How does a binder grip a surface where greasy and polar chemistry sit side by side? This site mixes tryptophan and methionine side chains, which reward close, water-excluding contact, with threonine and glutamate, which would rather keep a hydrogen-bonding partner. Too much grease leaves polar groups unsatisfied; too much polarity wastes the greasy patch.

The target is an Ig-like domain-containing protein from Nocardiopsis, and the binder is a nanobody. Everything here, structures and outcomes alike, is computed rather than measured, so whether any of these designs really binds is unknown.

Target sequence: MKHKRSTFLTTALAAAATAALLHAQPAWADTSCLSVPTDPALSASGTHVSAGARNGCGALTVLWLVRLATPTQPRTIQERALPAGTEGTVHVDCRRTGTHSYQAVVWDPNMMFNRTSSTVTLTC

Starting nanobody: QVQLQESGGGLVQAGGSLRLSCAASAAIFSNSFMGWYRQAPGKERAAAAAAFFFGLTWAADSVKGRFTISRDNAKNTVYLQMNSLKPEDTAVYYCAAPNISTGGYPYWGQGTQVTVSS

Predicted starting complex, target first:
Amino acid sequence: MKHKRSTFLTTALAAAATAALLHAQPAWADTSCLSVPTDPALSASGTHVSAGARNGCGALTVLWLVRLATPTQPRTIQERALPAGTEGTVHVDCRRTGTHSYQAVVWDPNMMFNRTSSTVTLTC
Amino acid sequence: QVQLQESGGGLVQAGGSLRLSCAASAAIFSNSFMGWYRQAPGKERAAAAAAFFFGLTWAADSVKGRFTISRDNAKNTVYLQMNSLKPEDTAVYYCAAPNISTGGYPYWGQGTQVTVSS
């Protein structure tokens, strides 16, 4: 293991983990101030993908909307700052983009922990 | 392979200024926010400042008004400008970026020492 020299890699096979391991973060990881983001969903008109989250933490957090270009290459496609004690949503125009998989992620202020939605496949 | 590399630390007098740099690989730098974290001796690592995807920035209350984070997209580099330095700013400063792969641990640099003398 080369992590002793240069990186703080978690060699736990979480890198090979599915979205289920993200939802199963250890109880000792204190993400209780973050909501689980809502699953990404199409707007009523079918023109946008949106997701929401609530920040119960004492500092600014960040809500992402992520599109999975491949199962191993997520790409953040929208970002919103959530001030302490607030809630909010991210939206992205998806017209004519076809079928993609999406996940919402909210990060704690230290970038050590997150909460994630389910990964959903949506056709826009 | 080193994916984040800090530089610019050193010894500086209280009240002085220092500029830290963090060079990132293109893969890490694009589509992500980046942050600076610090760890003083005997203390937990704590977030100091972050630069978000579309230019929003954040700084911890202890450094707000004194530290400014910025990005140079041409060089895949994030900077931390530290002004009005105090002895309590003495720490190892780490650059970090989110790893948005499933279950991924954040990317961390190796750190650069900042020492502020009275």

Residues are numbered sequentially along each chain, not by an antibody scheme. The target's site centers on Trp64, Trp107, Met111 and Met112, with Thr76 and Glu79 nearby. Each variant is made from the parent sequence, the best design so far, and replaces it only if its predicted binding is better.

### Gly35Asp + Pro106Lys

Problem: Gly35, in the binder's CDR1, has no steady target contact. Pro106, in CDR3, packs against the target's Met111 and Met112. Does the Gly35Asp + Pro106Lys variant still hold onto the target as well as before, by prediction?

Solution: No, it is predicted to hold on less well, and the parent stays. The model finds no placement it trusts, so there are no new contacts to read. Lysine's charge is probably a poor match for two methionines, but the test can't separate the two edits.

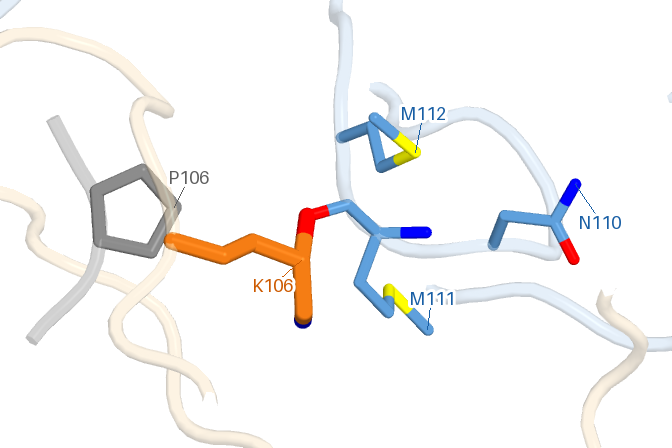
Close-up of Pro106Lys near the target's Asn110, Met111 and Met112, with the old side chain in gray, the new one in orange and the target's residues in blue. These views use one predicted model apiece and draw its polar contacts as dashes; the discussion ignores those that don't recur across predictions.

### Phe53Thr + Tyr105Arg

Problem: Phe53, in CDR2, packs on the target's Glu79 and also hydrogen-bonds to it through its backbone. Tyr105, in CDR3, rests on Phe8 and Met112. Does Phe53Thr + Tyr105Arg hurt the binder's predicted binding?

Solution: No, predicted binding is essentially unchanged, so the parent stays. Thr53 keeps the backbone hydrogen bond and adds one from its side chain, while Arg105 has no steady contact. The pose shifts, and the binder's Ser32 now meets Trp64. A polar contact at Glu79 may offset the lost aromatic ones.

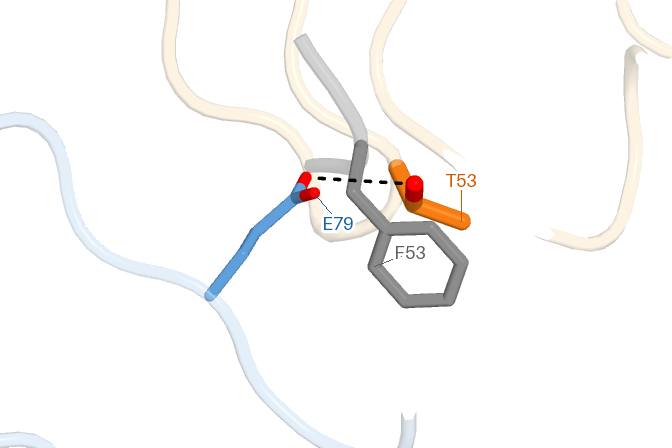
Close-up of Phe53Thr beside the target's Glu79.

### Pro98Arg + Tyr105Thr

Problem: Pro98, in CDR3, sits among the target's Trp64, Trp107 and Met111, and Tyr105 again covers Phe8 and Met112. Is Pro98Arg + Tyr105Thr an upgrade over the parent sequence for predicted binding?

Solution: No, it's a steep predicted downgrade, and the parent stays. No reliable pose emerges, so the fate of both contacts is unknown. The pair can't show which edit does the damage, or whether it takes both.

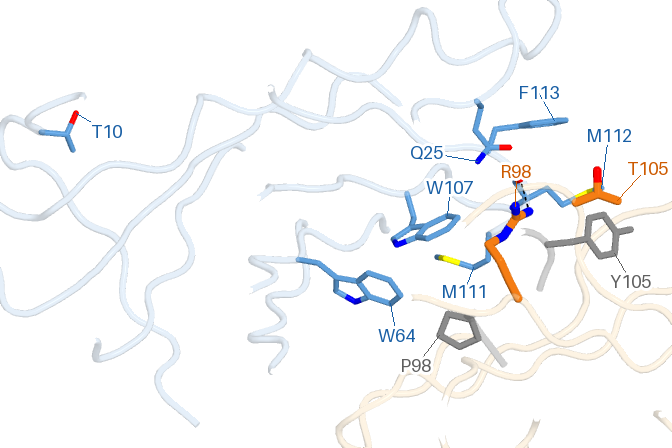
Close-up of Pro98Arg and Tyr105Thr, with target residues including Trp64, Trp107, Met111 and Met112.

### Phe33Pro + Thr102Pro

Problem: Phe33, in CDR1, packs on the target's Trp64 and Met111. Thr102, in CDR3, has no steady contact. With Phe33Pro + Thr102Pro, does the variant still hold on as well as before, by prediction?

Solution: Yes, just as well, as far as the model can tell; the parent stays. Pro33 still meets Trp64 and Met111, and Pro102 only grazes Thr116. The pose shifts, bringing Phe52 onto Met111 while Trp58 leaves Leu60. Proline is smaller than phenylalanine but still nonpolar, which may be why it keeps this greasy contact.

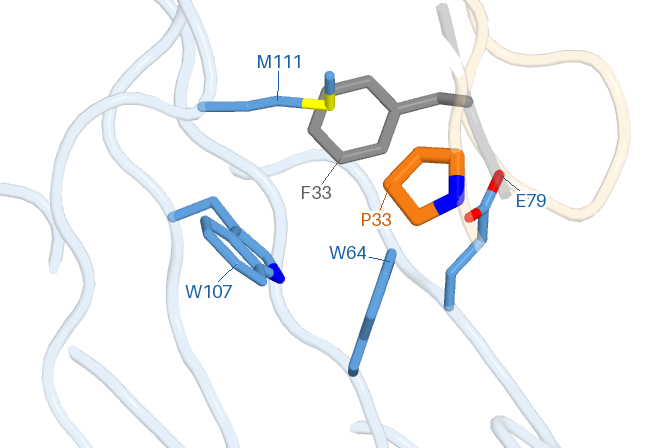
Close-up of Phe33Pro near the target's Trp64, Glu79, Trp107 and Met111.

### Phe54Leu + Tyr105Ser

Problem: Phe54, in CDR2, lightly brushes the target's Gln78 and Glu79, while Tyr105 contacts Phe8 and Met112. Does Phe54Leu + Tyr105Ser hurt predicted binding?

Solution: No, the prediction barely moves, and the parent stays. In a shifted pose, Leu54 packs more firmly on Gln78 and Glu79 and gains a backbone hydrogen bond to Glu79. Ser105 has no steady contact. The gain at one position may cancel the loss at the other.

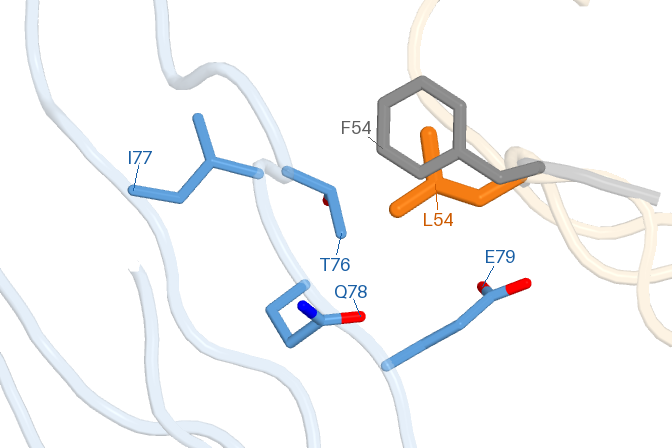
Close-up of Phe54Leu near the target's Thr76, Ile77, Gln78 and Glu79, with the old binder laid onto the new pose.

### Trp58Gly + Pro98Phe

Problem: Trp58, at the end of CDR2, packs on the target's Leu60. Pro98 touches Trp64, Trp107 and Met111. Is Trp58Gly + Pro98Phe a predicted upgrade over the parent sequence?

Solution: No, it's a large predicted downgrade, so the parent stays. The model offers no dependable pose. Glycine has no side chain to cover Leu60, which probably contributes, though Pro98Phe could be equally to blame.

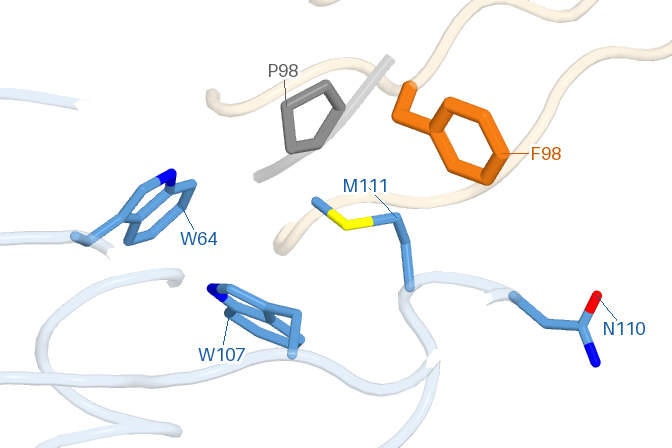
Close-up of Pro98Phe near the target's Trp64, Trp107, Asn110 and Met111.

### Trp58Tyr

Problem: Here Trp58 changes alone, to another aromatic residue. In the parent it packs on the target's Leu60. Does the Trp58Tyr variant still hold onto the target as well as before, by prediction?

Solution: Yes, about as well, and the parent stays. Tyr58 keeps the contact with Leu60. Elsewhere the pose shifts: Phe52 gains Met111, while Phe53 loses its backbone hydrogen bond to Glu79. One aromatic ring seems able to stand in for another here.

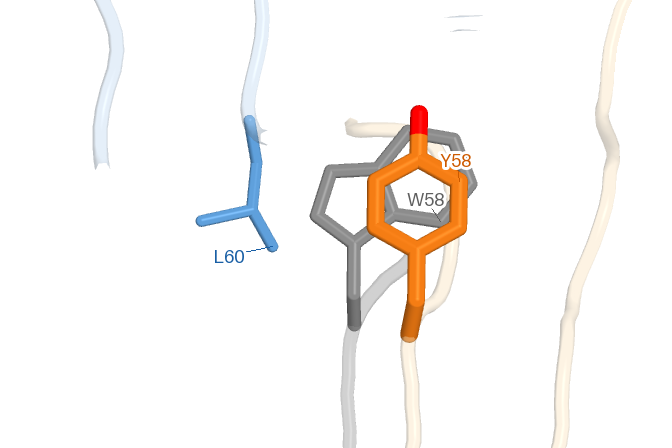
Close-up of Trp58Tyr against the target's Leu60.

### Ser101Val + Thr102Ser

Problem: Ser101 and Thr102 are neighbors in CDR3. Ser101 only skims the target's Pro74, and Thr102 makes no steady contact. Does Ser101Val + Thr102Ser hurt the binder's expected binding?

Solution: No, it is expected to stay essentially the same, and the parent stays. Val101 now packs on Thr72 and Pro74, while Ser102 still has no steady partner. The pose shifts, and Tyr105 leaves Met112. Valine's extra nonpolar contact may be offset by that loss.

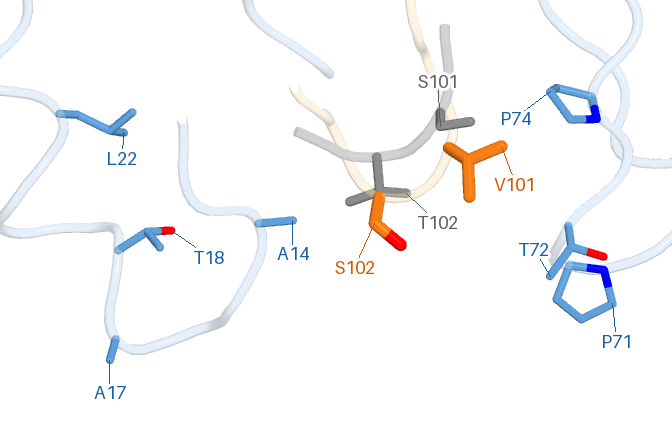
Close-up of Ser101Val and Thr102Ser, with target residues including Pro71, Thr72 and Pro74.

### Phe33Lys + Pro98Val

Problem: Phe33 packs on the target's Trp64 and Met111, and Pro98 touches those two and Trp107. Is Phe33Lys + Pro98Val an upgrade over the parent sequence in predicted binding?

Solution: No, it's a predicted downgrade, and the parent stays. No trustworthy pose comes back. A charged lysine is likely a poor fit for the greasy surface Phe33 covers, but Pro98Val may share the blame.

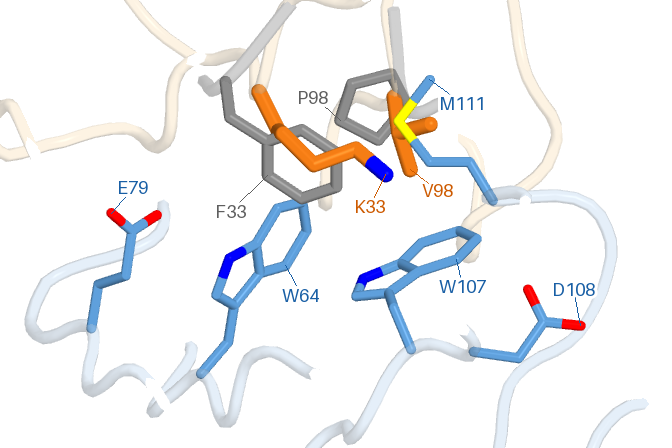
Close-up of Phe33Lys and Pro98Val laid onto the earlier design's pose, near the target's Trp64, Glu79, Trp107, Asp108 and Met111.

### Phe53Leu + Asn99Thr

Problem: Phe53 packs on the target's Glu79 and hydrogen-bonds to it through its backbone. Asn99, in CDR3, just grazes Trp107. Does the Phe53Leu + Asn99Thr variant still hold on as well as before, by prediction?

Solution: Yes, and even better: both edits are carried forward into a new parent. Leu53 keeps the backbone hydrogen bond and now packs on Trp64 and Thr76; Thr99 still only grazes Trp107. The pose shifts, and the side chain of Tyr37 hydrogen-bonds to the backbone of Met111. Leucine's nonpolar contact with Trp64 plausibly helps, though the gain belongs to the pair.

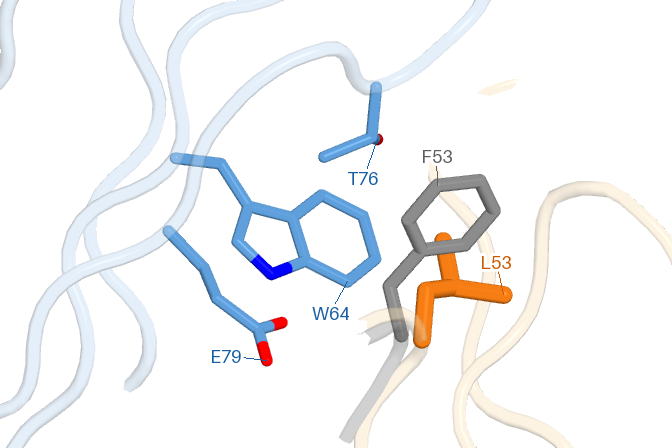
Close-up of Phe53Leu near the target's Trp64, Thr76 and Glu79, with the old binder laid onto the new pose.

### Leu53Gly

Problem: In the new parent, Leu53 packs on the target's Trp64 and Thr76, with a backbone hydrogen bond to Glu79. Glycine keeps the backbone but drops the side chain. Does Leu53Gly hurt predicted binding?

Solution: Yes, it hurts it badly, and the parent stays. The model no longer settles on a reliable pose. Since this edit stands alone, the likeliest reading is that the binder needs the nonpolar side chain here.

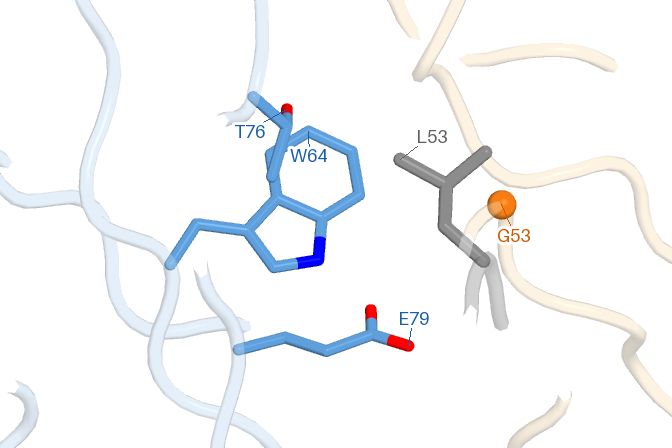
Close-up of Leu53Gly near the target's Trp64, Thr76 and Glu79.

### Phe52Ile

Problem: Phe52, next door in CDR2, packs on the target's Val62, Trp64 and Met111. Isoleucine is also greasy but has no ring. Is Phe52Ile an upgrade over the parent sequence for modelled binding?

Solution: No, it's a severe downgrade in the model, and the parent stays. The pose is too uncertain to read contacts from. Grease alone is apparently not enough; the larger aromatic ring probably matters.

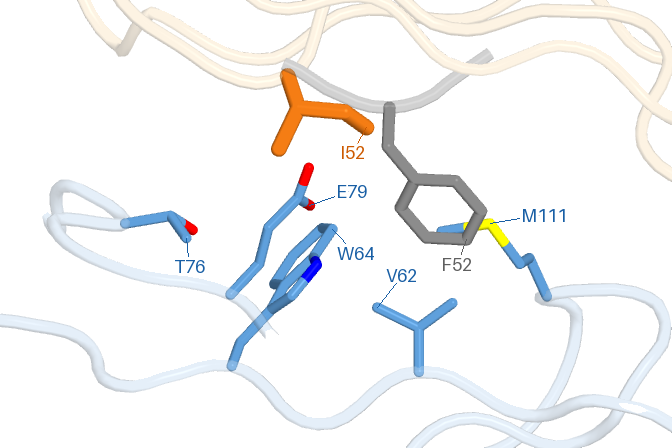
Close-up of Phe52Ile near the target's Val62, Trp64, Thr76, Glu79 and Met111.

### Phe33Pro + Trp58Tyr

Problem: Two earlier edits return, now together on the new parent. Phe33 packs on the target's Trp64, Trp107 and Met111, and Trp58 on Leu60 and Met111. With Phe33Pro + Trp58Tyr, is the variant predicted to hold on as well as before?

Solution: Yes, and better, so both edits join the parent. Pro33 keeps Trp64 and Trp107, and Tyr58 keeps Met111. Asn31 gains a side-chain hydrogen bond to Thr76, and Phe52 reaches Trp107, while Tyr37 loses its hydrogen bond to Met111. The new polar contact at Thr76 may help, but neither edit can claim the gain alone.

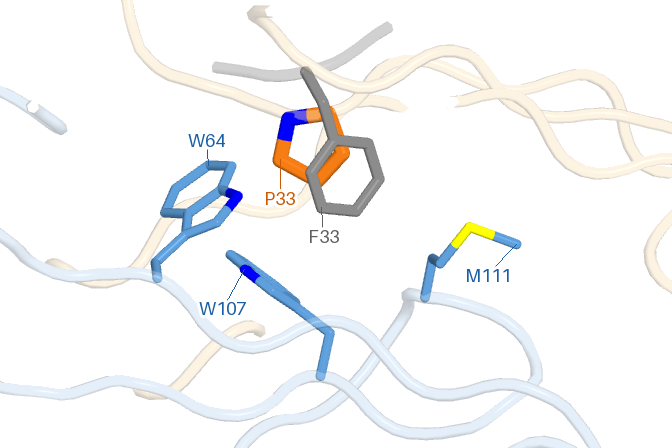
Close-up of Phe33Pro near the target's Trp64, Trp107 and Met111.

### Pro98Arg

Problem: Pro98 now packs on the target's Trp107 and Met112. Arginine, tried earlier alongside Tyr105Thr, is tested by itself. Does Pro98Arg hurt the binder's predicted binding?

Solution: No, it helps, and by a large predicted margin; Arg98 enters the parent. It keeps both contacts and adds a side-chain hydrogen bond to the backbone of Met112. That polar link is a plausible reason for the gain. The earlier failure came with a different partner and parent, so the two results needn't conflict.

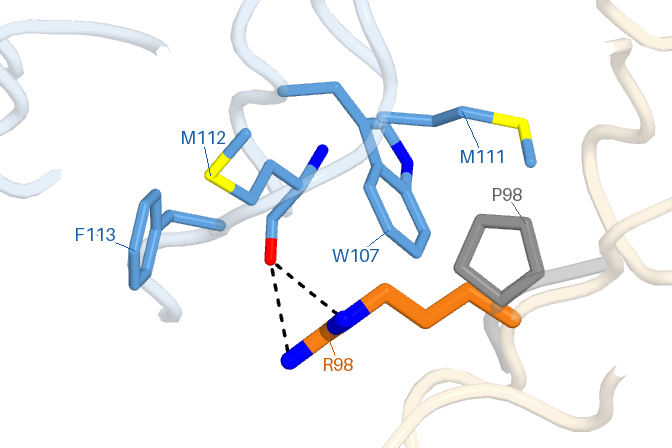
Close-up of Pro98Arg near the target's Trp107, Met111, Met112 and Phe113.

### Leu53Trp

Problem: Leu53 still packs on the target's Trp64 and Thr76, with its backbone hydrogen-bonded to Glu79. Is Leu53Trp, a much larger side chain, a predicted upgrade over the parent sequence?

Solution: No, it's a drastic predicted downgrade, and the parent stays. Yet Trp53 keeps every one of those contacts, and Leu56 even gains a backbone hydrogen bond to Glu79. The contacts don't explain the result; tryptophan's bulk may carry a cost they don't show.

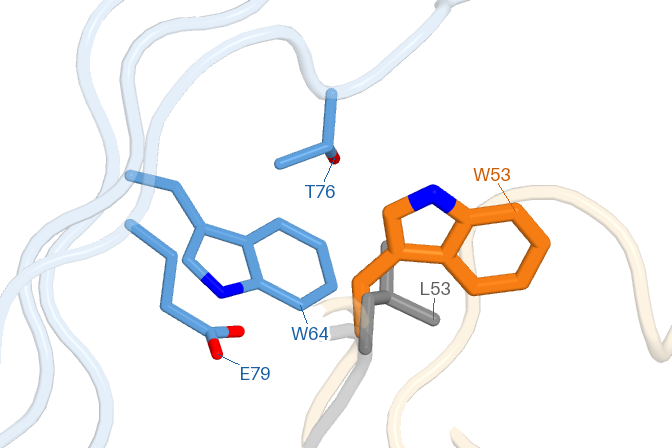
Close-up of Leu53Trp near the target's Trp64, Thr76 and Glu79.

### Phe52Leu + Leu53His

Problem: Phe52 now touches the target's Val62, Trp64, Trp107, Pro109 and Met111, and Leu53 covers Trp64 and Thr76. Does the Phe52Leu + Leu53His variant still hold on as well as before, by prediction?

Solution: No, it is predicted to hold on far less well, and the parent stays. No believable pose results. Losing the aromatic ring at 52 is a likely factor, as with Phe52Ile, but the effect of His53 can't be separated out.

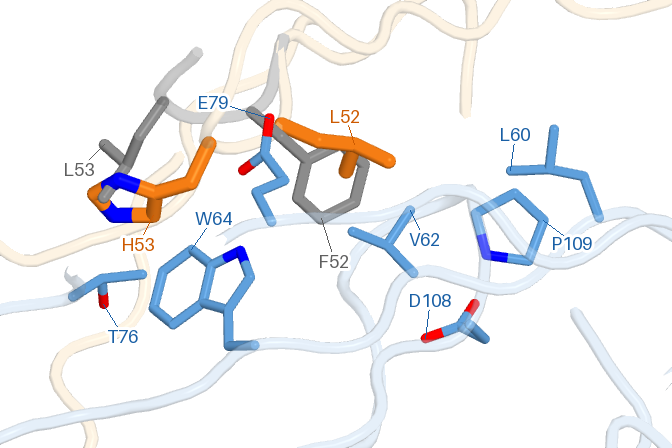
Close-up of Phe52Leu and Leu53His laid onto the earlier design's pose, with target residues including Val62, Trp64, Thr76 and Glu79.

### Phe54Lys + Ala96Gln

Problem: Phe54 now packs along the target's Thr76, Ile77, Gln78 and Glu79, with a backbone hydrogen bond to Glu79. Ala96, in CDR3, barely reaches Met111. Does Phe54Lys + Ala96Gln hurt predicted binding?

Solution: Yes, it hurts it greatly, and the parent stays. Lys54 holds on to Glu79, backbone hydrogen bond included, but loses the other three contacts. Gln96 packs on Met112, and Asn31 loses its hydrogen bonds to Thr76. Lysine's opposite charge to Glu79 evidently doesn't make up for these losses, though Ala96Gln may contribute to them.

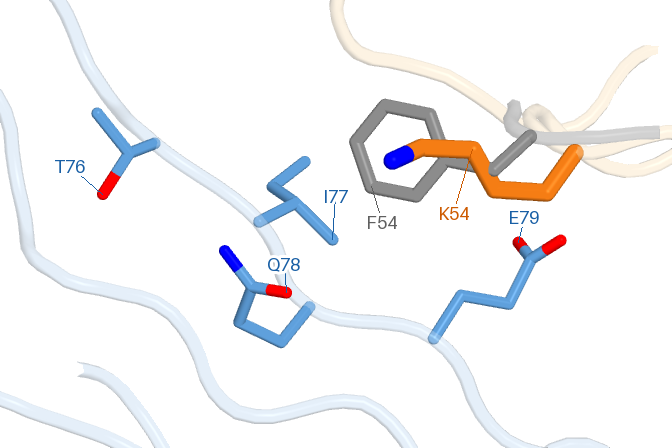
Close-up of Phe54Lys near the target's Thr76, Ile77, Gln78 and Glu79.

### Leu56Val + Arg98Ser

Problem: Leu56, in CDR2, packs on the target's Val62, Glu79, Arg80 and Ala81. Arg98 packs on Trp107 and Met112 and hydrogen-bonds to the backbone of Met112. Is Leu56Val + Arg98Ser an upgrade over the parent sequence for predicted binding?

Solution: Yes, it's a predicted upgrade, and both edits are carried forward. Val56 gives up Arg80 but gains a backbone hydrogen bond to Glu79. Ser98 keeps Trp107 and hydrogen-bonds through its side chain to the backbone of Met111. A small polar residue can evidently still supply a polar link here, though the gain can't be divided between the edits.

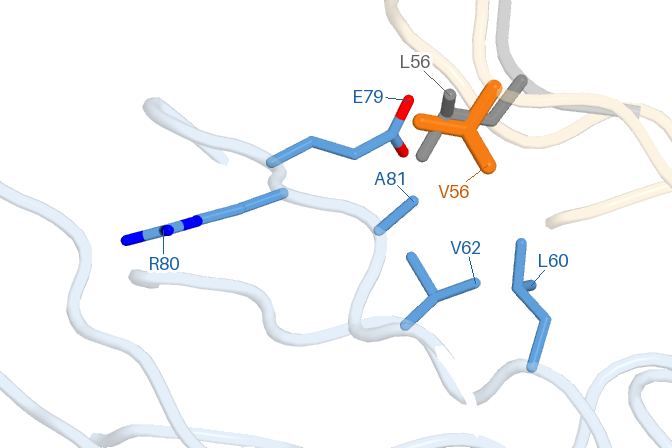
Close-up of Leu56Val near the target's Leu60, Val62, Glu79, Arg80 and Ala81.

### What this target wants from a binder

The last variant is the overall best, predicted to bind far better than the starting nanobody. It differs from the start by Phe33Pro, Phe53Leu, Leu56Val, Trp58Tyr, Pro98Ser and Asn99Thr.

Final design: QVQLQESGGGLVQAGGSLRLSCAASAAIFSNSPMGWYRQAPGKERAAAAAAFLFGVTYAADSVKGRFTISRDNAKNTVYLQMNSLKPEDTAVYYCAASTISTGGYPYWGQGTQVTVSS

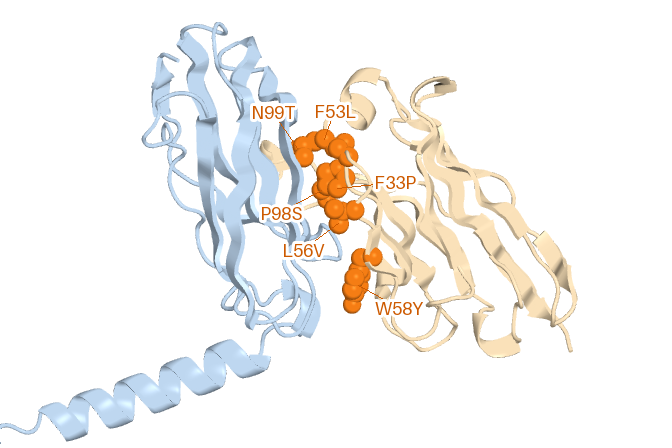
The whole final complex, with the target in pale blue, the binder in pale orange and the side chains that differ from the start as orange spheres.

The predictions favor a greasy CDR2 core. Position 52 wants phenylalanine: isoleucine alone fails badly, and leucine fails in a pair. Position 53 wants a mid-sized nonpolar side chain, and leucine serves best; glycine and tryptophan each fail alone, while threonine merely matched the original phenylalanine in a paired test. Position 54 looks better nonpolar than charged, though lysine was tried only alongside Ala96Gln. Valine suits position 56, and an aromatic residue suits 58, where tyrosine can replace tryptophan.

Around the target's tryptophans and methionines, proline works at position 33, while lysine there appeared only in a losing pair. Position 98 favors a side chain that can hydrogen-bond to the backbone of the Met111–Met112 loop. Arginine does this well in the later parent and serine follows in a better pair, but arginine's early failure with Tyr105Thr shows that context matters. Valine and phenylalanine at 98 appeared only in losing pairs.

Some positions are more forgiving: changes at 101 and 102 left predicted binding level, as did arginine or serine at 105 in paired tests. Asn31's hydrogen bonds to Thr76 and Tyr37's to the backbone of Asn110 also feature in the final model, but neither residue was ever edited, so their importance is untested.

What to avoid, then, is stripping side chains from CDR2, oversizing position 53, or placing a charge on the greasy patch without a polar partner for it.